# Fitting an antibody Fv to a CBS domain-containing protein

The surface covered by this antibody Fv centred on an exposed loop carrying methionine, valine and proline, bordered by nonpolar strand residues and charged helical ones. It belonged to a CBS domain-containing protein from Rhizobiaceae, of which the sequence here may be a single domain.

Target: MLVKDVMSAQIVTVSPNDTAQSAARLMLETEVGALPVEVPGVGAIVGIITDRDIVVSVLGRGHSTSMAIAEFMTVSPEVCNEGDDTAMVAARMRELGVRRLVVVNDDRRVVGIVSLVDIPTERPATEERQ

Starting Fv: VH: EVQLQQSGPELVKPGASVKISCKASGYTFTDYYMNWVKQSHGKNLEWIGLIDADDGDTRYNQKFKGKATLTVDKSSRTAYMELLSLTSEDSAVYYCARNLKGQRKFDVWGAGTTVTVSS VL: DIQMTQTTSSLSASLGDRVTISCRASQDLLFLLHWYQQKPDGTVNLLIFYIVLLKSGVPSRFSGSGSGTDYSLTISNLEQEDIATYFCQQTLSYPYTFGGGTKLEIK

Backbone model:
């Protein structure tokens, strides 16, 4: 199973200099809870911003919604390829201690976000829904 | 206003120990790591280690294991570094610098504490 | 350990000049390269992080560039207040390491 089969397809990114409010507005408009963060002109993927990051790190700490993403985002130096095997990517996320990775294509352009929870794991045989 | 206020200069004898402080204000102390950096001869910067201001977990540069001990007091929002078994090679300026958990830049530095070890 | 090299330890320039300070790493840093300014009084300030991003309040005459193992800090239109020592730093892996510094002086 490939990452592209389970990822959230996403070509919309934000800049580190964008505000928390503009990121939240974009999440609303595109109906997503996370956006990749990309340095314009350089094309470097530096992280992921989530709606939880905005709630906790901006609103919860009493900061202005005009706060730049660069000031509170979680840095993620690792990306994965859309053609990567999901089991290998899941193992890598566990080793890195991250729940999400930005997904790129062979040209290193952003194509989505993969979440650890969206990659199938072996289900315990003794657990059944009633 | 975010500030890291470091303790004043220390003049100490070889073989003694010294404990220097870094008091944080203007931000949520427990959201950050506190880093310590040694500057020798006004030139070389060496990272000593970091401490999680929330749970006290530490990471040391191997070069400074056994020399430096990092601690925090959350109630006073103060980070400490103790230097043991001082020699003349420990004479330097020591900086504290914070980085937000999840980020890797040192965005605010203290003014430095000069430690002089003299025989 | 990742070694950071600033081969120019001292650099002299005139006011108004464009100055470039170089930094080389022993391996690819991805984007985890930062620049710090240390004023003569010992004050240390973050200038640029993640290769190219300006810290809030830093004048736009400062810029960063580079990729892989080679990085540069550029100061356009040099001013008197830019007299300082400039350090690069990697934070890709522990231990975090700094370049040896480049002291900038006015002719």

All structures and outcomes came from computational prediction, and none was measured in an experiment. Binder residues carry H: or L: for the heavy or light chain, and target residues have no prefix. Numbering is sequential along each chain rather than by an antibody scheme. Each variant was built on the current lead, initially the starting Fv.

## L:Tyr50His

L:Tyr50 in CDR-L2 rested against Met73 and Val75. With histidine there, the modelled interface deteriorated, and the Fv could not be placed reliably. A smaller, more polar ring probably covered these nonpolar side chains less well.

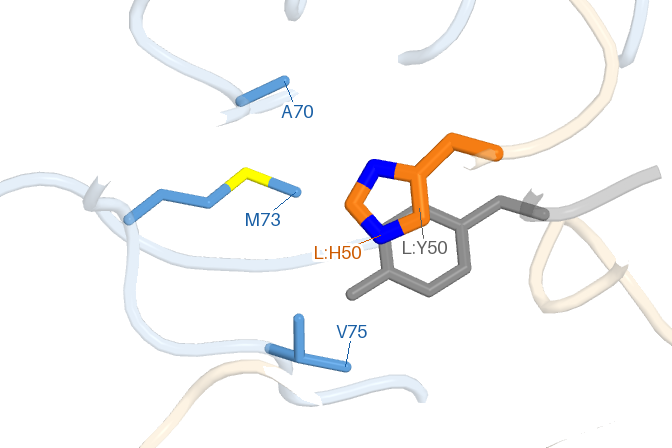
L:Tyr50His, with the old side chain gray, the new one orange, and target residues Ala70, Met73 and Val75 blue. Only one of the repeated predictions is pictured each time, with dashes for its possible hydrogen bonds; the text counts only contacts that most of the models share.

## H:Thr28Asn

H:Thr28 in CDR-H1 only grazed Arg61. Asparagine left the modelled interface essentially unchanged and was not kept. It made the same glancing contact, as might be expected of another small polar residue.

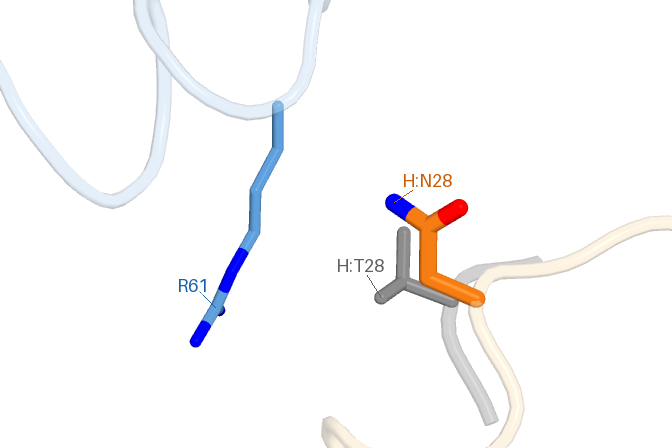
H:Thr28Asn beside Arg61.

## H:Gly102Lys

H:Gly102 in CDR-H3 formed a backbone-to-backbone hydrogen bond with Val75. The modelled interface improved with lysine, and this variant became the current lead. The hydrogen bond survived, while the new side chain lay along Thr74 and formed a salt bridge with Asp53. Reaching surface that glycine left uncovered probably helped, though this variant alone could not separate packing from charge.

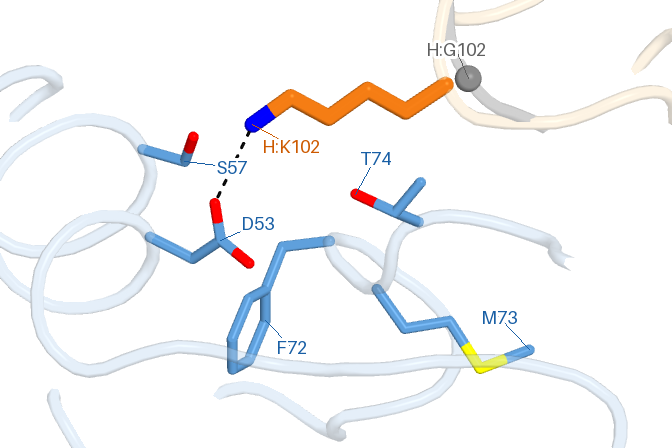
H:Gly102Lys with Asp53, Ser57 and Thr74.

## L:Lys55Gln

L:Lys55 in CDR-L2 had no consistent target contact. The modelled interface held steady with glutamine, so lysine stayed. The amide just brushed Glu71, apparently too lightly to matter.

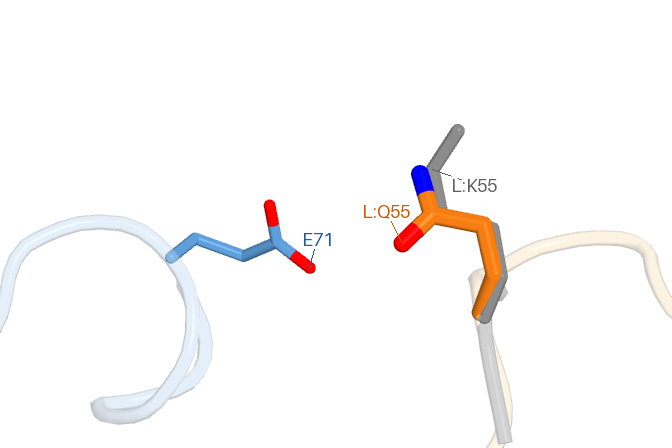
L:Lys55Gln near Glu71.

## L:Tyr50Arg

Arginine replaced the L:Tyr50 ring lying over Met73 and Val75. The modelled interface deteriorated sharply, leaving no dependable binding geometry. A flexible, charged side chain was probably a poor match for this nonpolar patch, consistent with the histidine result.

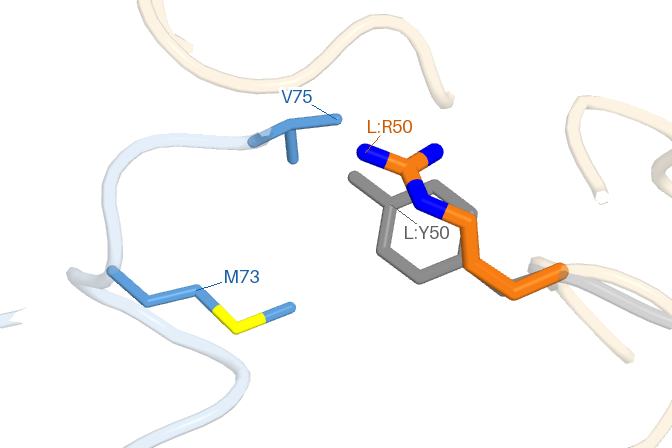
L:Tyr50Arg laid onto the earlier design's pose, with Met73 and Val75.

## H:Lys102Ser/L:Leu30Trp

H:Lys102 engaged Asp53, Thr74 and the Val75 backbone, while L:Leu30 in CDR-L1 skimmed Pro77. With both substitutions, the modelled interface deteriorated greatly and the Fv's position became uncertain. Serine may have given up packing against Thr74, or tryptophan may have crowded Pro77, but neither was tested alone.

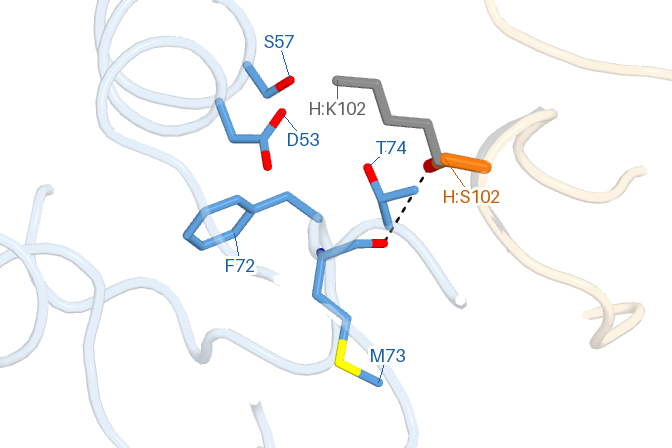
H:Lys102Ser with Asp53, Ser57 and Thr74.

## H:Lys102Thr

Threonine next replaced H:Lys102, the partner of Asp53, Thr74 and Val75. The modelled interface stayed about the same, and the current lead kept lysine. Threonine lost the salt bridge but preserved the Thr74 contact and the backbone hydrogen bond. This suggested that lysine's advantage over glycine owed more to packing than to charge.

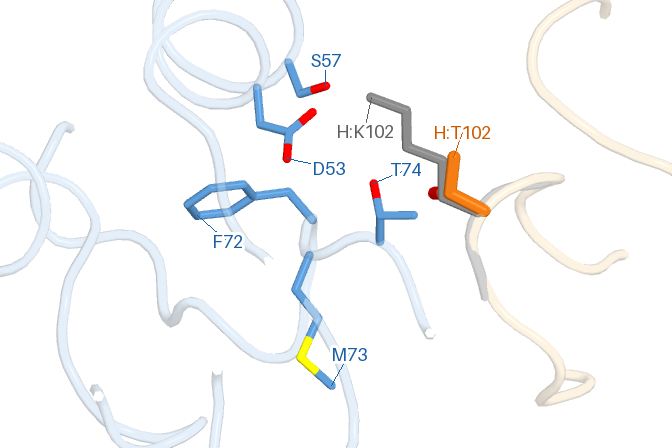
H:Lys102Thr with Asp53, Met73 and Thr74.

## L:Phe31Tyr

L:Phe31 in CDR-L1 nestled among Val46, Val75, Ser76 and Pro77, and tyrosine added a hydroxyl to its ring. The modelled interface deteriorated severely, with no trustworthy placement of the Fv. The site probably lacked either room or a hydrogen-bond partner for that hydroxyl.

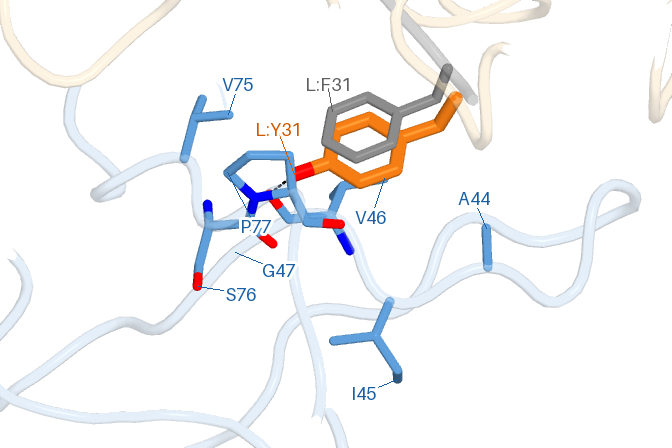
L:Phe31Tyr among Val46, Val75, Ser76 and Pro77.

## H:Lys105Gly/L:Leu53Trp

In the current lead, H:Lys105 in CDR-H3 lightly touched Ala70 and Glu71, and L:Leu53 in CDR-L2 leaned on Pro16. The double substitution made the modelled interface deteriorate steeply, and no convincing arrangement emerged. Glycine could have loosened CDR-H3, or tryptophan could have been too bulky beside Pro16; the two effects could not be separated.

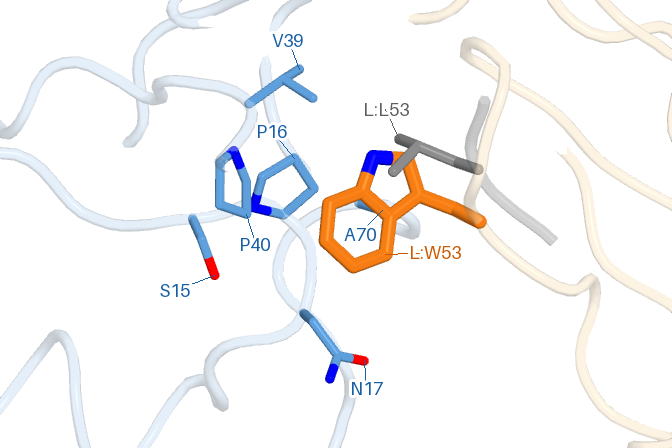
L:Leu53Trp with Pro16, Val39 and Ala70.

## H:Thr28Arg

H:Thr28 sat against Arg61 in the current lead. Arginine made no appreciable difference to the modelled interface and was not adopted. It also lay against Arg61, bringing like charges together, so any extra packing may have been offset by repulsion.

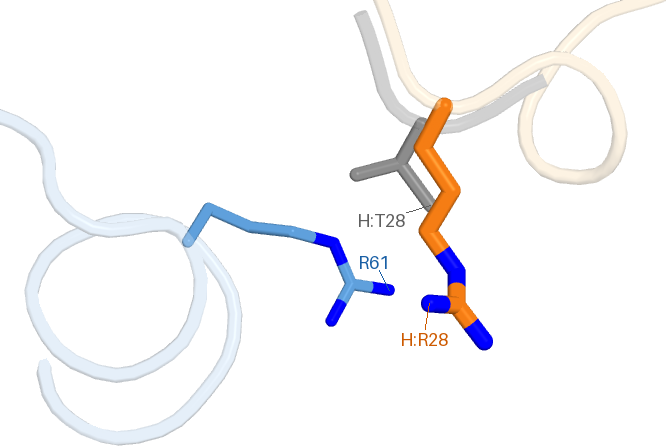
H:Thr28Arg beside Arg61.

## L:Leu32Phe/L:Leu53Met

L:Leu32 in CDR-L1 contacted Pro77, and L:Leu53 contacted Pro16. When both were replaced, the modelled interface deteriorated. Phenylalanine reached Val75 as well as Pro77, while methionine left Pro16 for Ala70.

The changes spread further. L:Phe31 lost Val75 and picked up Pro16 and Val39, H:Arg104 settled against Val75, H:Gln103 lost its packing there, and H:Thr28 no longer rested on Arg61. The pair seemed to shift the Fv into a less favorable fit, though neither substitution could be singled out.

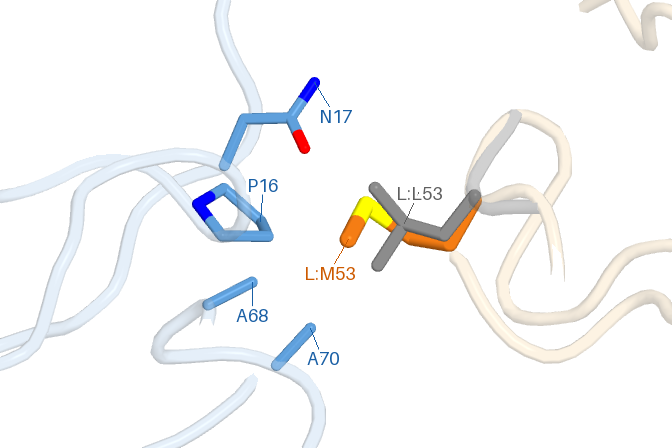
L:Leu53Met with Pro16 and Ala70, the old binder laid onto the new pose.

## H:Gln103Arg

H:Gln103 in CDR-H3 hydrogen-bonded to the backbone of Ala70 and Met73 and lay against Val75. With arginine, the modelled interface deteriorated drastically, and the complex could not be predicted with confidence. Glutamine's amide can both donate and accept hydrogen bonds, and the longer, charged arginine probably could not reproduce its fit to the backbone.

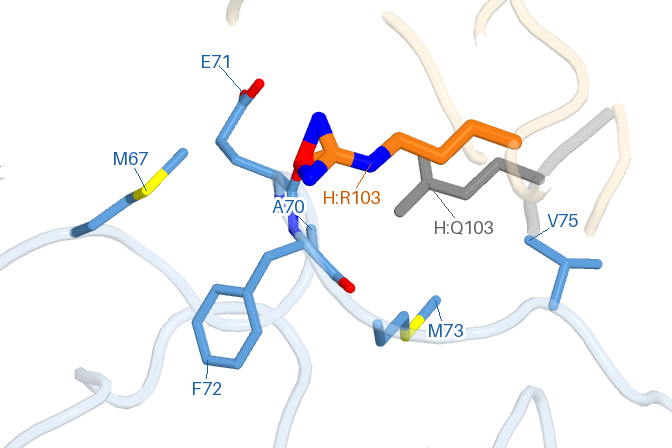
H:Gln103Arg with Ala70, Met73 and Val75.

## L:Leu32Trp

Tryptophan replaced L:Leu32, which rested on Pro77. The modelled interface deteriorated by a wide margin, and the Fv found no reliable orientation. The indole was probably too large for this space, a reading compatible with the earlier variant containing phenylalanine.

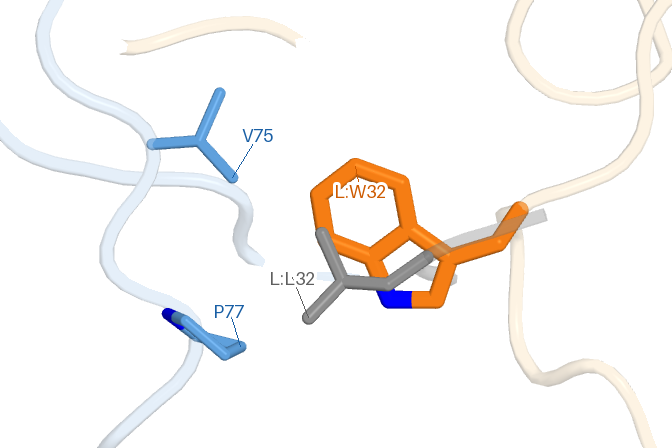
L:Leu32Trp beside Val75 and Pro77.

## H:Thr28Tyr/L:Leu30Ser

H:Thr28 lay against Arg61, and L:Leu30 made marginal contact with Pro77. With this pair the modelled interface improved, and both substitutions entered the current lead. Tyrosine still met Arg61 and serine still grazed Pro77, so the contacts did not explain the gain. An aromatic ring may suit arginine's flat guanidinium group, or serine may sit more easily at the rim, but neither could be credited alone.

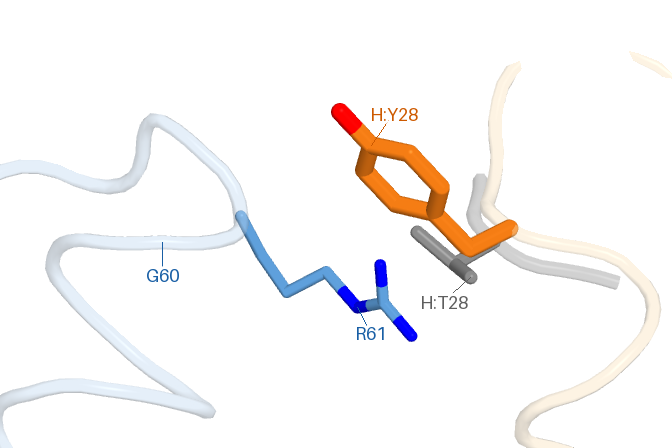
H:Thr28Tyr with Gly60 and Arg61.

## H:Arg104Tyr

H:Arg104 in CDR-H3 only skirted Val75 and Pro77. Tyrosine improved the modelled interface and was carried forward. Its ring pressed against Val75, probably a better match for that nonpolar side chain than arginine had been. H:Asp107 also came close to the similarly charged Glu71, but any repulsion did not cancel the gain.

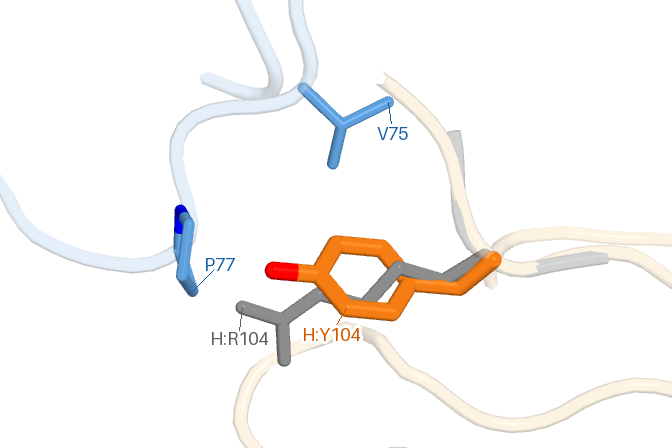
H:Arg104Tyr beside Val75 and Pro77.

## L:Lys55Gln with H:Tyr104 present

L:Lys55 still lacked a stable target partner when glutamine was tried on the updated lead. The modelled interface was again effectively unchanged, and the substitution was dropped. Its faint contact with Glu71 apparently added little.

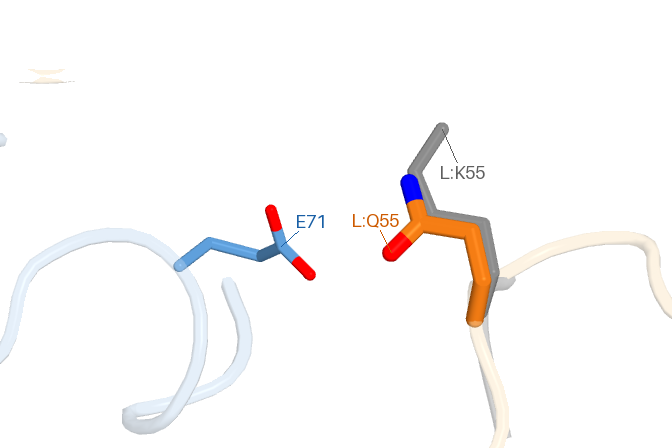
L:Lys55Gln and Glu71.

## H:Tyr33Asn/L:Lys55Gln

Neither H:Tyr33 in CDR-H1 nor L:Lys55 touched the target consistently. Replacing both left the modelled interface much as it was, and the current lead stood. Asparagine made no lasting contact and glutamine again brushed Glu71, suggesting that both positions were peripheral.

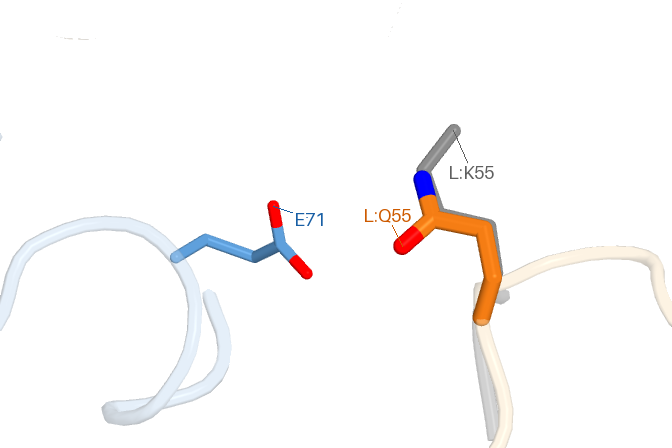
L:Lys55Gln from the paired substitution, near Glu71.

## The final design and what the target favored

The best design carried H:Thr28Tyr/H:Gly102Lys/H:Arg104Tyr/L:Leu30Ser. Its modelled interface was greatly improved over the start and was predicted with confidence.

Final Fv: VH: EVQLQQSGPELVKPGASVKISCKASGYYFTDYYMNWVKQSHGKNLEWIGLIDADDGDTRYNQKFKGKATLTVDKSSRTAYMELLSLTSEDSAVYYCARNLKKQYKFDVWGAGTTVTVSS VL: DIQMTQTTSSLSASLGDRVTISCRASQDLSFLLHWYQQKPDGTVNLLIFYIVLLKSGVPSRFSGSGSGTDYSLTISNLEQEDIATYFCQQTLSYPYTFGGGTKLEIK

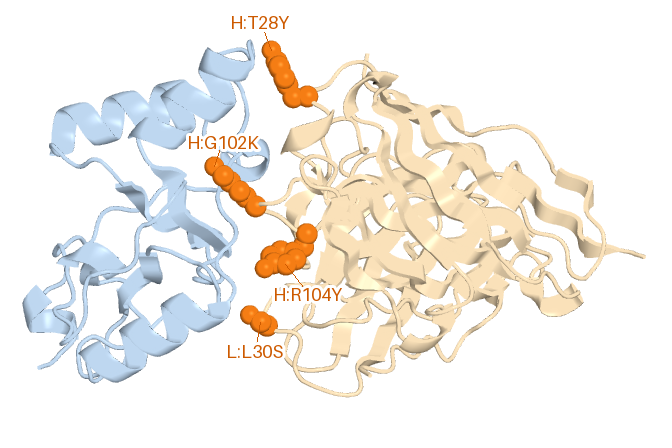
The final complex, with the target pale blue, the binder pale orange, and side chains that differ from the start as orange spheres.

The predictions favored close nonpolar coverage of the loop from Met73 to Pro77, especially Val75. In the light chain, that meant phenylalanine at L:31 and tyrosine at L:50, with L:Phe49 against Ala70. Leucine remained preferred at L:32 and L:53, although L:53 was changed only in pairs.

In CDR-H3, the predictions favored glutamine at H:103 to hydrogen-bond with the target backbone, and tyrosine at H:104 to cover Val75. At H:102 they favored a side chain that reached Thr74 while preserving the backbone bond to Val75, with lysine and threonine serving about equally.

Around this core, H:Asp31 and H:Lys105 formed salt bridges with Arg61 and Glu71 respectively, though neither was tested in isolation. H:Tyr28 and L:Ser30 were supported only as a pair, and H:33 and L:55 tolerated the substitutions tried. The predictions argued against a hydroxyl on L:Phe31, histidine or arginine at L:50, arginine at H:103, and tryptophan at L:32. Tryptophan at L:30 or L:53 was also suspect, on the weaker evidence of paired substitutions.